# Redesigning a nanobody against a group II intron maturase domain

The target is a group II intron maturase-specific domain-containing protein.

Target sequence: MKKMKAEVKRNVNRRSLLVAKEEDLIKNLNPKITGWKNYYSTKRNEKWMQALDWYIICTFTRWYNKKHQRCNRMSKVGFVRNSIYEKGLKKMARA

Starting nanobody, numbered sequentially along the chain: EVQLVESGGGVVQPGGSLRLSCVASRISLSTYVMAWYRQTPGNQRDWLATIIGMRFEMYADSVKGRFTVSRDNAKNTVYLQMNSLRPEDTALYYCRDLMNDYWGQGTLVTVSS

Modelled complex:
Amino acid sequence: MKKMKAEVKRNVNRRSLLVAKEEDLIKNLNPKITGWKNYYSTKRNEKWMQALDWYIICTFTRWYNKKHQRCNRMSKVGFVRNSIYEKGLKKMARA
Amino acid sequence: EVQLVESGGGVVQPGGSLRLSCVASRISLSTYVMAWYRQTPGNQRDWLATIIGMRFEMYADSVKGRFTVSRDNAKNTVYLQMNSLRPEDTALYYCRDLMNDYWGQGTLVTVSS
Repeated sequence: MKKMKAEVKRNVNRRSLLVAKEEDLIKNLNPKITGWKNYYSTKRNEKWMQALDWYIICTFTRWYNKKHQRCNRMSKVGFVRNSIYEKGLKKMARA
Repeated sequence: EVQLVESGGGVVQPGGSLRLSCVASRISLSTYVMAWYRQTPGNQRDWLATIIGMRFEMYADSVKGRFTVSRDNAKNTVYLQMNSLRPEDTALYYCRDLMNDYWGQGTLVTVSS
């Protein structure tokens, strides 16, 4: 868990990544999500898998709002969630 | 319909501590992704912290190290422990269900000498 949280933050929510396109962040993160899903799918329950998905959603939401200079770093959660999945972000959860 | 009720606000001196509570009624919807916000007059609500499941926590930079979000699922309650309070922390504090976009009524915190 701790390693995956740090990896998500390192690949999404850093100052140097504010100039990046959302699609590029997704492209770089997807192989890690696929690897984590393959390793953990038989070792962790669905709630655990969904919690990591929501951590990723919230991390992208923080990045999005920082990029757009919004004081509320957690605004537009629903929009960001839809946007990253439409652009091909992989899920830990089966559904 | 889900109702979120915040409590624990009050008046404290700078450097003091408070613990806010957010109790969810009709929890059957979800309390899985819960967040704390605050609002000063004439301004938008500012995000402070998010708790996801049992162990994921995220904090705004302005409160990191001073505020701690936690939960007690048996009581359907989320907490915000606020330490080292400053006058600029004076605000109306809200809890929010991020998944379903429900808000509580708010609880007032005043930090003044």

All structures and outcomes here come from computation, and none has been measured experimentally.

## Trial 1: Ser30Tyr and Leu98Tyr

The binder is modified through Ser30Tyr and Leu98Tyr, and its predicted affinity falls sharply. Ser30, in CDR1, has no stable partner on the target, while Leu98, in CDR3, rests against target Met74. The variant cannot be placed reliably on the target, so there are no new contacts to explain the loss. The starting design is kept.

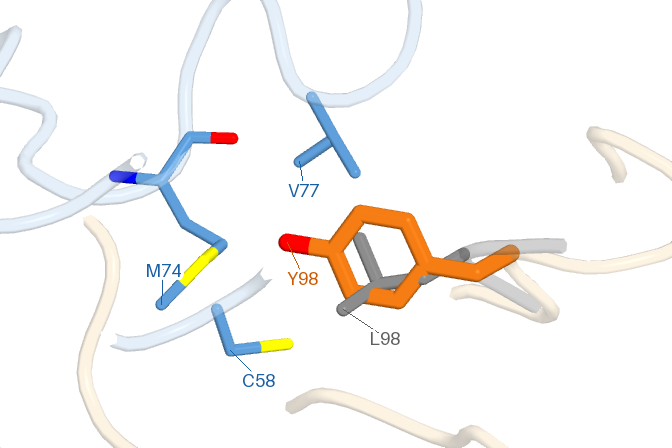
Leu98Tyr overlaid on the earlier pose near target Cys58, Met74 and Val77, with the old side chain gray, the new one orange and target residues blue. These views use one predicted model apiece and draw its polar contacts as dashes; only those that persist from model to model count as bonds in the text.

## Trial 2: Tyr32Arg and Met99Leu

The Tyr32Arg and Met99Leu variant, built from the starting design, is predicted to be much the weaker binder. Tyr32 in CDR1 originally grazes target Lys47, and Met99 in CDR3 lies against target Trp54. No dependable model of the new complex emerges. An arginine near a lysine could be repelled, although that is only an inference.

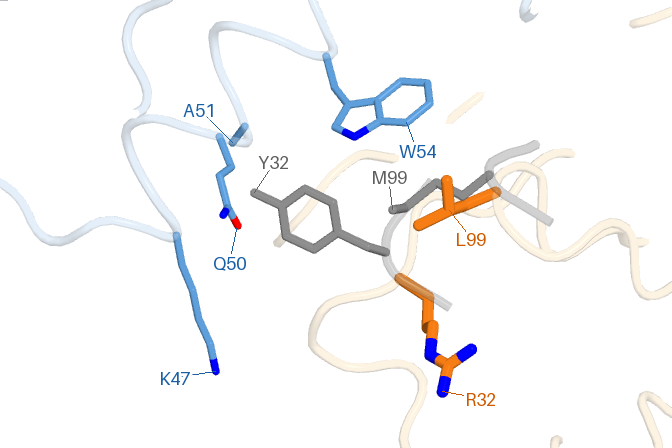
Met99Leu and Tyr32Arg with target Lys47, Gln50, Ala51 and Trp54.

## Trial 3: Tyr32Ile, Thr50Tyr, Arg55Val and Tyr59Met

For the binder carrying Tyr32Ile, Thr50Tyr, Arg55Val and Tyr59Met, computed association is strongly disfavored relative to the start. Besides removing the ring near target Lys47, this reworks CDR2, where Thr50 brushes target Cys58 and Met74, Arg55 has no consistent contact, and Tyr59 makes a backbone hydrogen bond with target Arg62. The variant's placement is uncertain, but a tyrosine may be too bulky for position 50.

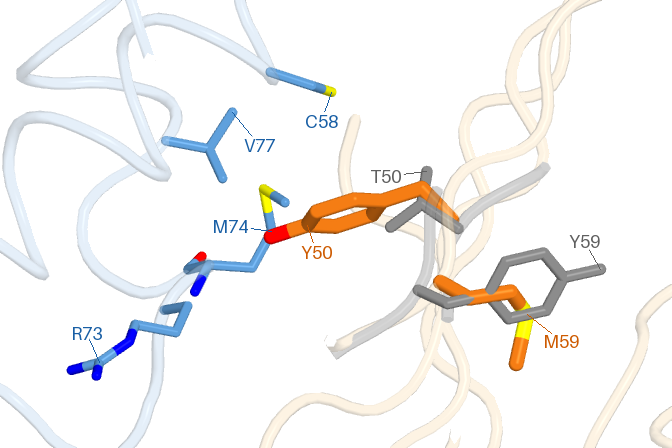
Thr50Tyr and Tyr59Met overlaid on the earlier pose, with target Cys58, Arg73, Met74 and Val77.

## Trial 4: Ser30Tyr and Asp101Gly

Given Ser30Tyr and Asp101Gly, the binder is expected to bind the target better. Neither position holds a steady contact before or after, so the interface does not explain the gain. Glycine removes a charge and frees the CDR3 backbone, which might help indirectly, but its effect cannot be separated from the tyrosine's. Both changes are carried forward.

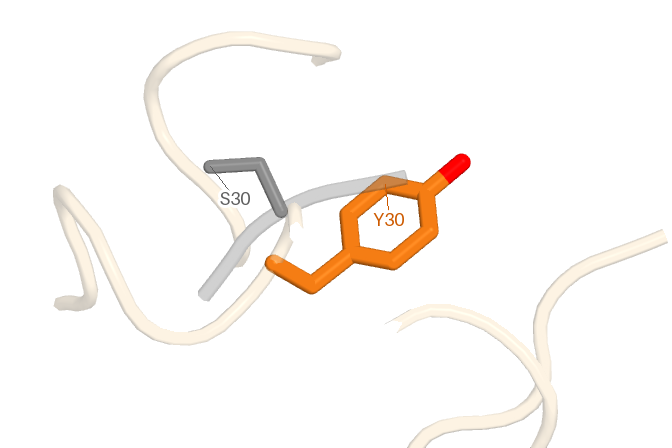
Ser30Tyr, with no target residue near enough to be drawn.

## Trial 5: Val33Pro and Leu98Asp

With Val33Pro and Leu98Asp, predicted affinity drops far below that of the best design so far. Val33 in CDR1 sits against target Trp54, and Leu98 against target Met74. The variant finds no convincing binding position. Proline could distort the backbone, and aspartate would pay a price for shedding water beside a methionine.

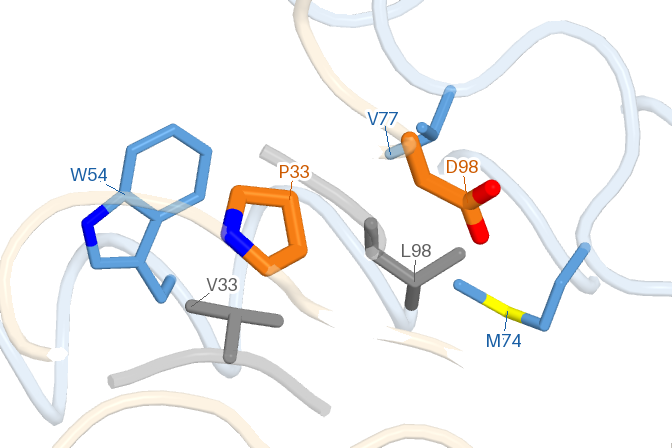
Leu98Asp and Val33Pro with target Trp54, Met74 and Val77.

## Trial 6: Leu29Ser, Gly53Leu, Arg55Tyr and Leu98Tyr

Built from the best design so far, the variant with Leu29Ser, Gly53Leu, Arg55Tyr and Leu98Tyr is the stronger predicted binder. Position 29 stays out of contact, but Leu53 reaches target Lys47, where glycine had no hold. Arg55, which by now lies against target Met1 and Trp48, gives way to a tyrosine that meets target Lys47, Trp48 and Ala51 and hydrogen bonds to Asn45. Tyr98 keeps target Met74 and adds Val77.

Nearby, binder Phe56 picks up target Trp48, and binder Glu57 gains a backbone hydrogen bond with target Lys5. Binder Trp47, Ile52 and Met58 let go of target Arg73, Cys58 and Thr59, respectively. Broader nonpolar coverage plausibly drives the gain, though no single change can claim it. All four are kept, including the Tyr98 that fared poorly alongside Tyr30 in trial 1, which suggests that the surrounding sequence matters.

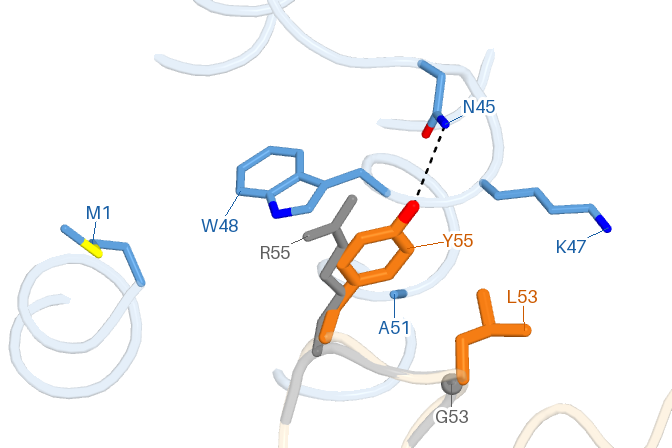
Arg55Tyr and Gly53Leu with target Met1, Asn45, Lys47, Trp48 and Ala51.

## Trial 7: Tyr32Ile and Tyr98Asp

For the binder carrying Tyr32Ile and Tyr98Asp, modelled association is much less favorable. Ile32 exchanges the tyrosine's glancing contacts with target Lys47 and Gln50 for packing against Trp54, but Asp98 only skims target Met74 and Val77, which the ring covered. The hydrogen bond from binder Glu57 goes, and binder Lys64 approaches the like-charged target Lys9. Uncovering the nonpolar patch is a likely cost.

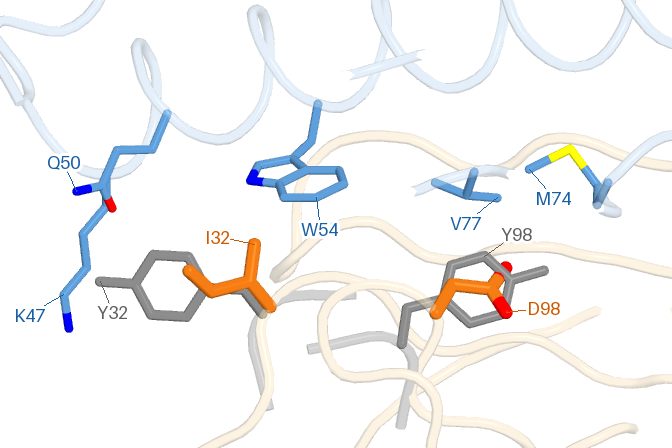
Tyr98Asp and Tyr32Ile with target Lys47, Gln50, Trp54, Met74 and Val77.

## Trial 8: Leu53Tyr, Tyr55Phe, Phe56His and Tyr59Phe

If the binder receives Leu53Tyr, Tyr55Phe, Phe56His and Tyr59Phe, it is expected to bind far worse. Only the old contacts can be trusted here. Binder Phe56 nestles among target Lys5, Trp48, Ala51, Leu52 and Tyr55, a largely hydrophobic site that may suit the more polar histidine poorly. Binder position 55 also loses its hydroxyl, and the contacts of positions 53 and 59 with target Lys47 and Arg62 could be disturbed.

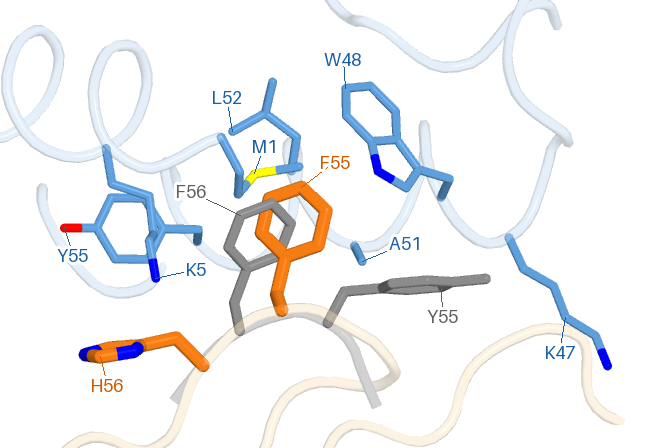
Tyr55Phe and Phe56His with target Met1, Lys5, Lys47, Trp48, Ala51, Leu52 and Tyr55.

## Trial 9: Thr50Asn and Ile52Arg

The binder is altered through Thr50Asn and Ile52Arg, and its computed affinity falls steeply. Thr50 makes only light contact, whereas Ile52 fits against Ala51, Trp54 and Tyr55 on one face of a target helix. The new binding mode is unresolved, but a long, charged arginine seems a poor match for that nonpolar surface.

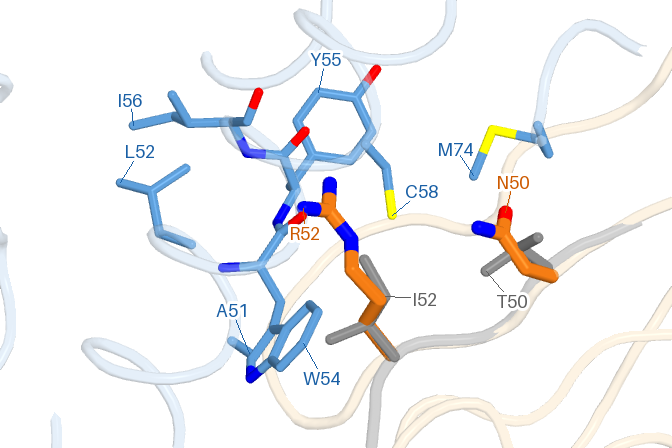
Ile52Arg and Thr50Asn overlaid on the earlier pose, with target residues including Ala51, Trp54, Tyr55, Cys58 and Met74.

## Trial 10: Tyr32Trp and Tyr98Asp

The Tyr32Trp and Tyr98Asp variant is predicted to be a far weaker binder than the best design so far. It has no well-defined position on the target. Aspartate again replaces the ring covering target Met74 and Val77, which may be enough to account for the loss, though tryptophan could also crowd target Lys47 and Gln50.

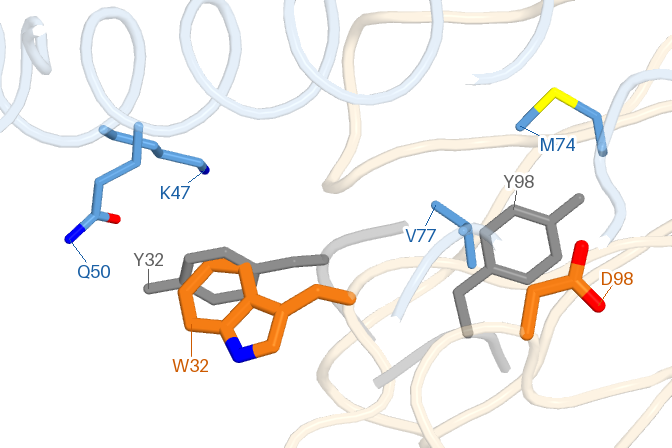
Tyr32Trp and Tyr98Asp with target Lys47, Gln50, Met74 and Val77.

## Trial 11: Tyr32Gln, Val33Tyr, Ile52Val and Phe56Trp

With Tyr32Gln, Val33Tyr, Ile52Val and Phe56Trp, predicted association is heavily disfavored. The original residues all face the target helix that carries Ala51 and Trp54. Enlarging positions 33 and 56 while trimming 32 and 52 may spoil the fit along it, but the modelled complex is too uncertain to show this.

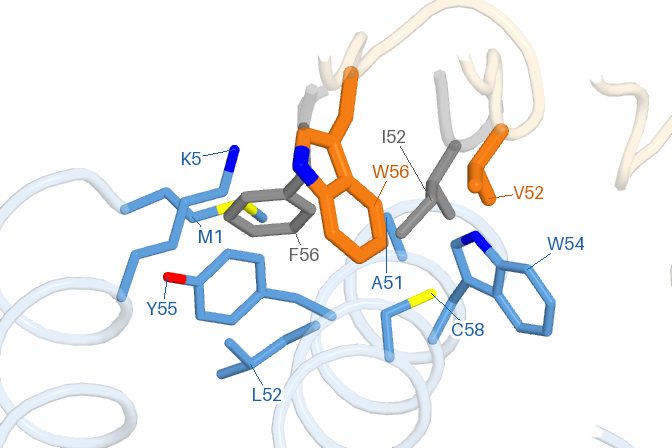
Phe56Trp and Ile52Val with target residues including Lys5, Ala51, Leu52, Trp54 and Tyr55.

## Trial 12: Ser29Asp, Thr31Leu, Tyr98Asp and Met99Glu

Given Ser29Asp, Thr31Leu, Tyr98Asp and Met99Glu, the binder is expected to bind much more weakly. Ser29 and Thr31 have no lasting target contacts, while Tyr98 and Met99 together cover target Met74, Val77 and Trp54. No reliable pose is found. Adjacent carboxylates would probably be unwelcome on such a hydrophobic surface.

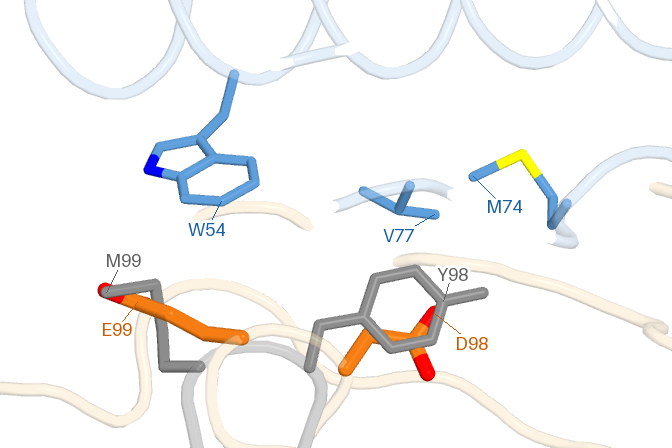
Tyr98Asp and Met99Glu overlaid on the earlier pose, with target Trp54, Met74 and Val77.

## Trial 13: Tyr32Leu and Tyr98Asp

Modifying the binder through Tyr32Leu and Tyr98Asp greatly lowers its predicted affinity. Leu32 sits more firmly on target Gln50 than the tyrosine did, but Asp98 loses target Val77 and hardly reaches Met74. Binder Arg45 gains a backbone hydrogen bond with target Asn72, and binder Phe56 leaves target Trp48. As in trial 7, closer packing at 32 apparently cannot offset aspartate at 98.

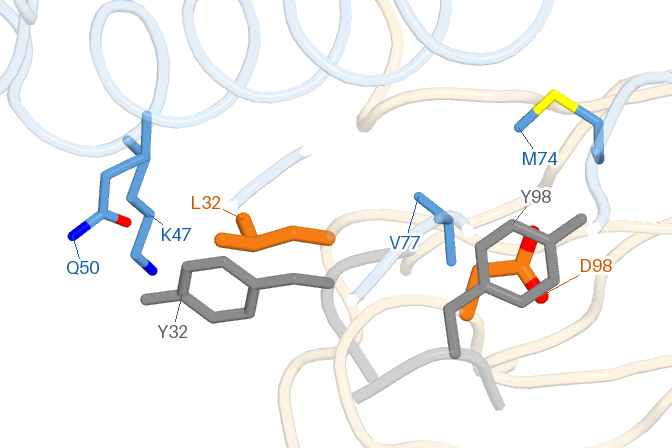
Tyr98Asp and Tyr32Leu with target Lys47, Gln50, Met74 and Val77.

## Trial 14: Leu53Trp and Tyr55Phe

Built from the best design so far, the Leu53Trp and Tyr55Phe variant is the weaker predicted binder. Trp53 still leans on target Lys47, and Phe55 retains target Lys47, Trp48 and Ala51 but loses the hydrogen bond to Asn45. Binder Arg45 gains its bond with target Asn72, while binder Phe56 and Glu57 release target Trp48 and Lys5. The preserved ring packing may be why this loss is milder than the earlier ones.

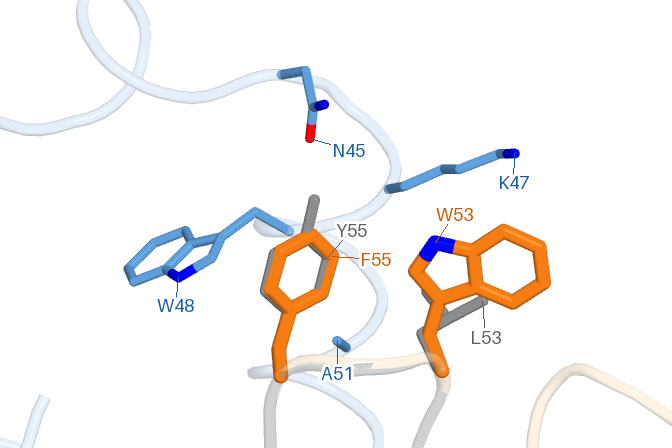
Tyr55Phe and Leu53Trp with target Asn45, Lys47, Trp48 and Ala51.

## Trial 15: Leu53Ile and Phe56Trp

For the binder carrying Leu53Ile and Phe56Trp, computed association is strongly disfavored. Ile53, branched closer to the backbone than leucine, only brushes target Lys47 and Ala51, and binder Tyr55 also slips off that lysine. Trp56 adds target Met1 and Met4 but gives up Trp48. Both changes look conservative, so this stretch of CDR2 seems sensitive to shape as well as hydrophobicity.

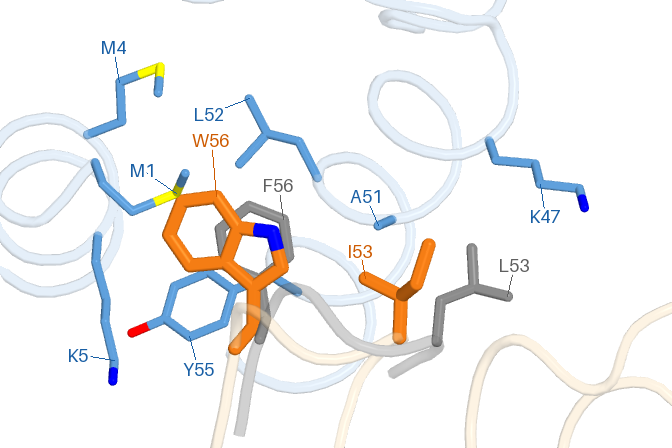
Phe56Trp and Leu53Ile with target Met1, Met4, Lys5, Lys47, Ala51, Leu52 and Tyr55.

## Trial 16: Tyr32Arg, Ile52Leu, Tyr55Trp and Tyr98Phe

If the binder takes Tyr32Arg, Ile52Leu, Tyr55Trp and Tyr98Phe, it is predicted to bind far worse. Arginine again replaces a ring near target Lys47, while the other changes reshape side chains seated around target Trp54, Trp48 and Met74. Without a trustworthy structure for the variant, the cause stays open.

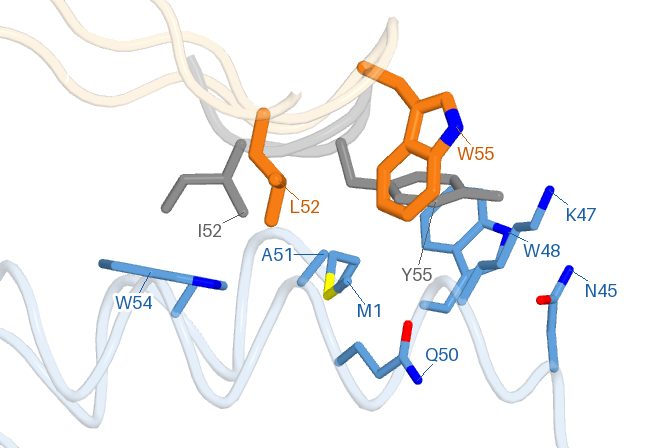
Tyr55Trp and Ile52Leu with target residues including Asn45, Lys47, Trp48, Ala51 and Trp54.

## Trial 17: Tyr32Glu and Tyr55His

The binder is changed through Tyr32Glu and Tyr55His, and its modelled affinity drops sharply. Glu32 forms no salt bridge with target Lys47 and merely grazes Gln50. His55 keeps target Trp48 and Ala51 but loses Lys47 and the Asn45 hydrogen bond, and binder Phe56 parts from target Trp48. The smaller, more polar replacements probably cover this end of the helix less well.

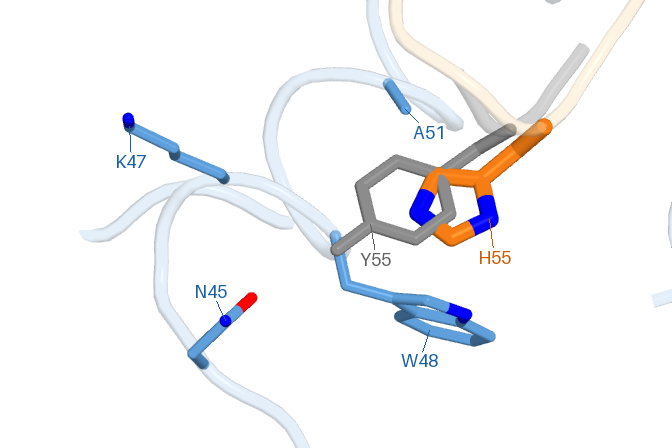
Tyr55His with target Asn45, Lys47, Trp48 and Ala51.

## Trial 18: Tyr30Leu, Ile52Thr, Phe56Leu and Tyr98Phe

The variant with Tyr30Leu, Ile52Thr, Phe56Leu and Tyr98Phe is computed to be much weaker than the best design so far, and it adopts a different pose. Leu30 makes a backbone hydrogen bond with target Lys47. Phe98 leaves target Met74 to lie among Trp54, Ile57, Val77, Gly78 and Arg81, with a backbone hydrogen bond to the last. However, Thr52 retains only target Trp54, and Leu56 has no stable contact. The new interactions seem not to repay the lost CDR2 grip.

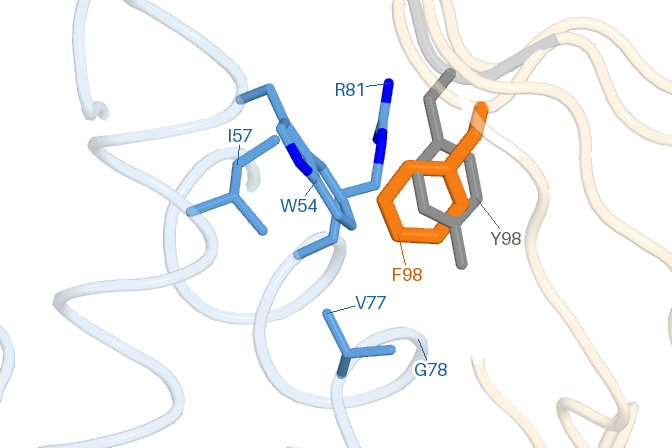
Tyr98Phe, with the old binder overlaid on the new pose, beside target Trp54, Ile57, Val77, Gly78 and Arg81.

## Trial 19: Val33Ala and Met99Ser

For the binder carrying Val33Ala and Met99Ser, predicted association is favored over the best design so far. Both old side chains rest on target Trp54. Ala33 still does, whereas Ser99 only skims target Trp54 and Arg81. Binder Tyr32 now settles against target Lys47, Gln50 and Trp54, suggesting that smaller neighbors make room for its ring. The gain comes even though binder Tyr55 leaves target Lys47, binder Phe56 leaves target Trp48, and binder Glu57 loses its bond with target Lys5. Both changes are kept.

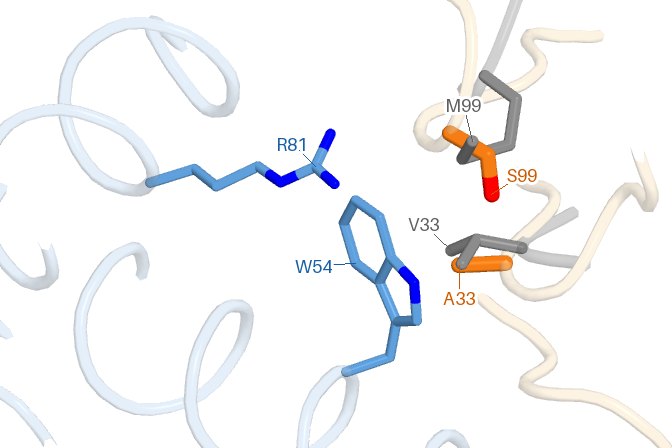
Val33Ala and Met99Ser with target Trp54 and Arg81.

## The final design and what this target wants

The best design overall combines the changes of trials 4, 6 and 19, and is predicted to bind far better than the start, with a confidently modelled interface.

Final sequence: EVQLVESGGGVVQPGGSLRLSCVASRISSYTYAMAWYRQTPGNQRDWLATIILMYFEMYADSVKGRFTVSRDNAKNTVYLQMNSLRPEDTALYYCRDYSNGYWGQGTLVTVSS

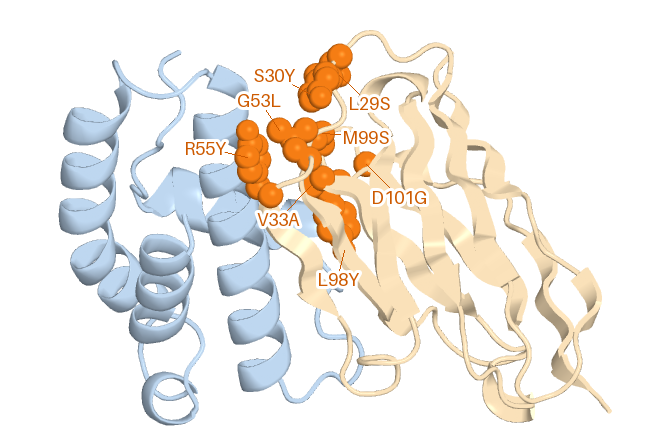
The whole final complex, with the target pale blue, the binder pale orange and side chains that differ from the start as orange spheres.

The predictions favor nonpolar and aromatic coverage of the target helix from Lys47 to Cys58. In the binder's CDR2, that means Ile52 against target Ala51, Trp54 and Tyr55, Leu53 against target Lys47, Tyr55 over target Met1, Trp48 and Ala51, Phe56 between the helix and the target's N-terminal residues, and Met58 beside target Tyr55 and Cys58. In CDR1, Tyr30 ends up on target Lys47, and Tyr32 both packs against and hydrogen bonds to target Gln50, apparently helped by small residues at 33 and 99.

At binder position 98, the favored residue is a tyrosine spanning target Trp54, Cys58, Met74 and Val77. The binder's framework holds the adjoining target loop, Asn72 to Met74, through hydrogen bonds from Tyr37 and Arg45 and packing by Trp47.

The predictions argue most consistently against aspartate at 98, and also disfavor variants that replace binder Tyr32, Ile52, Leu53, Tyr55 or Phe56, even with similar side chains. Because every trial combines changes, these preferences for individual positions remain inferences.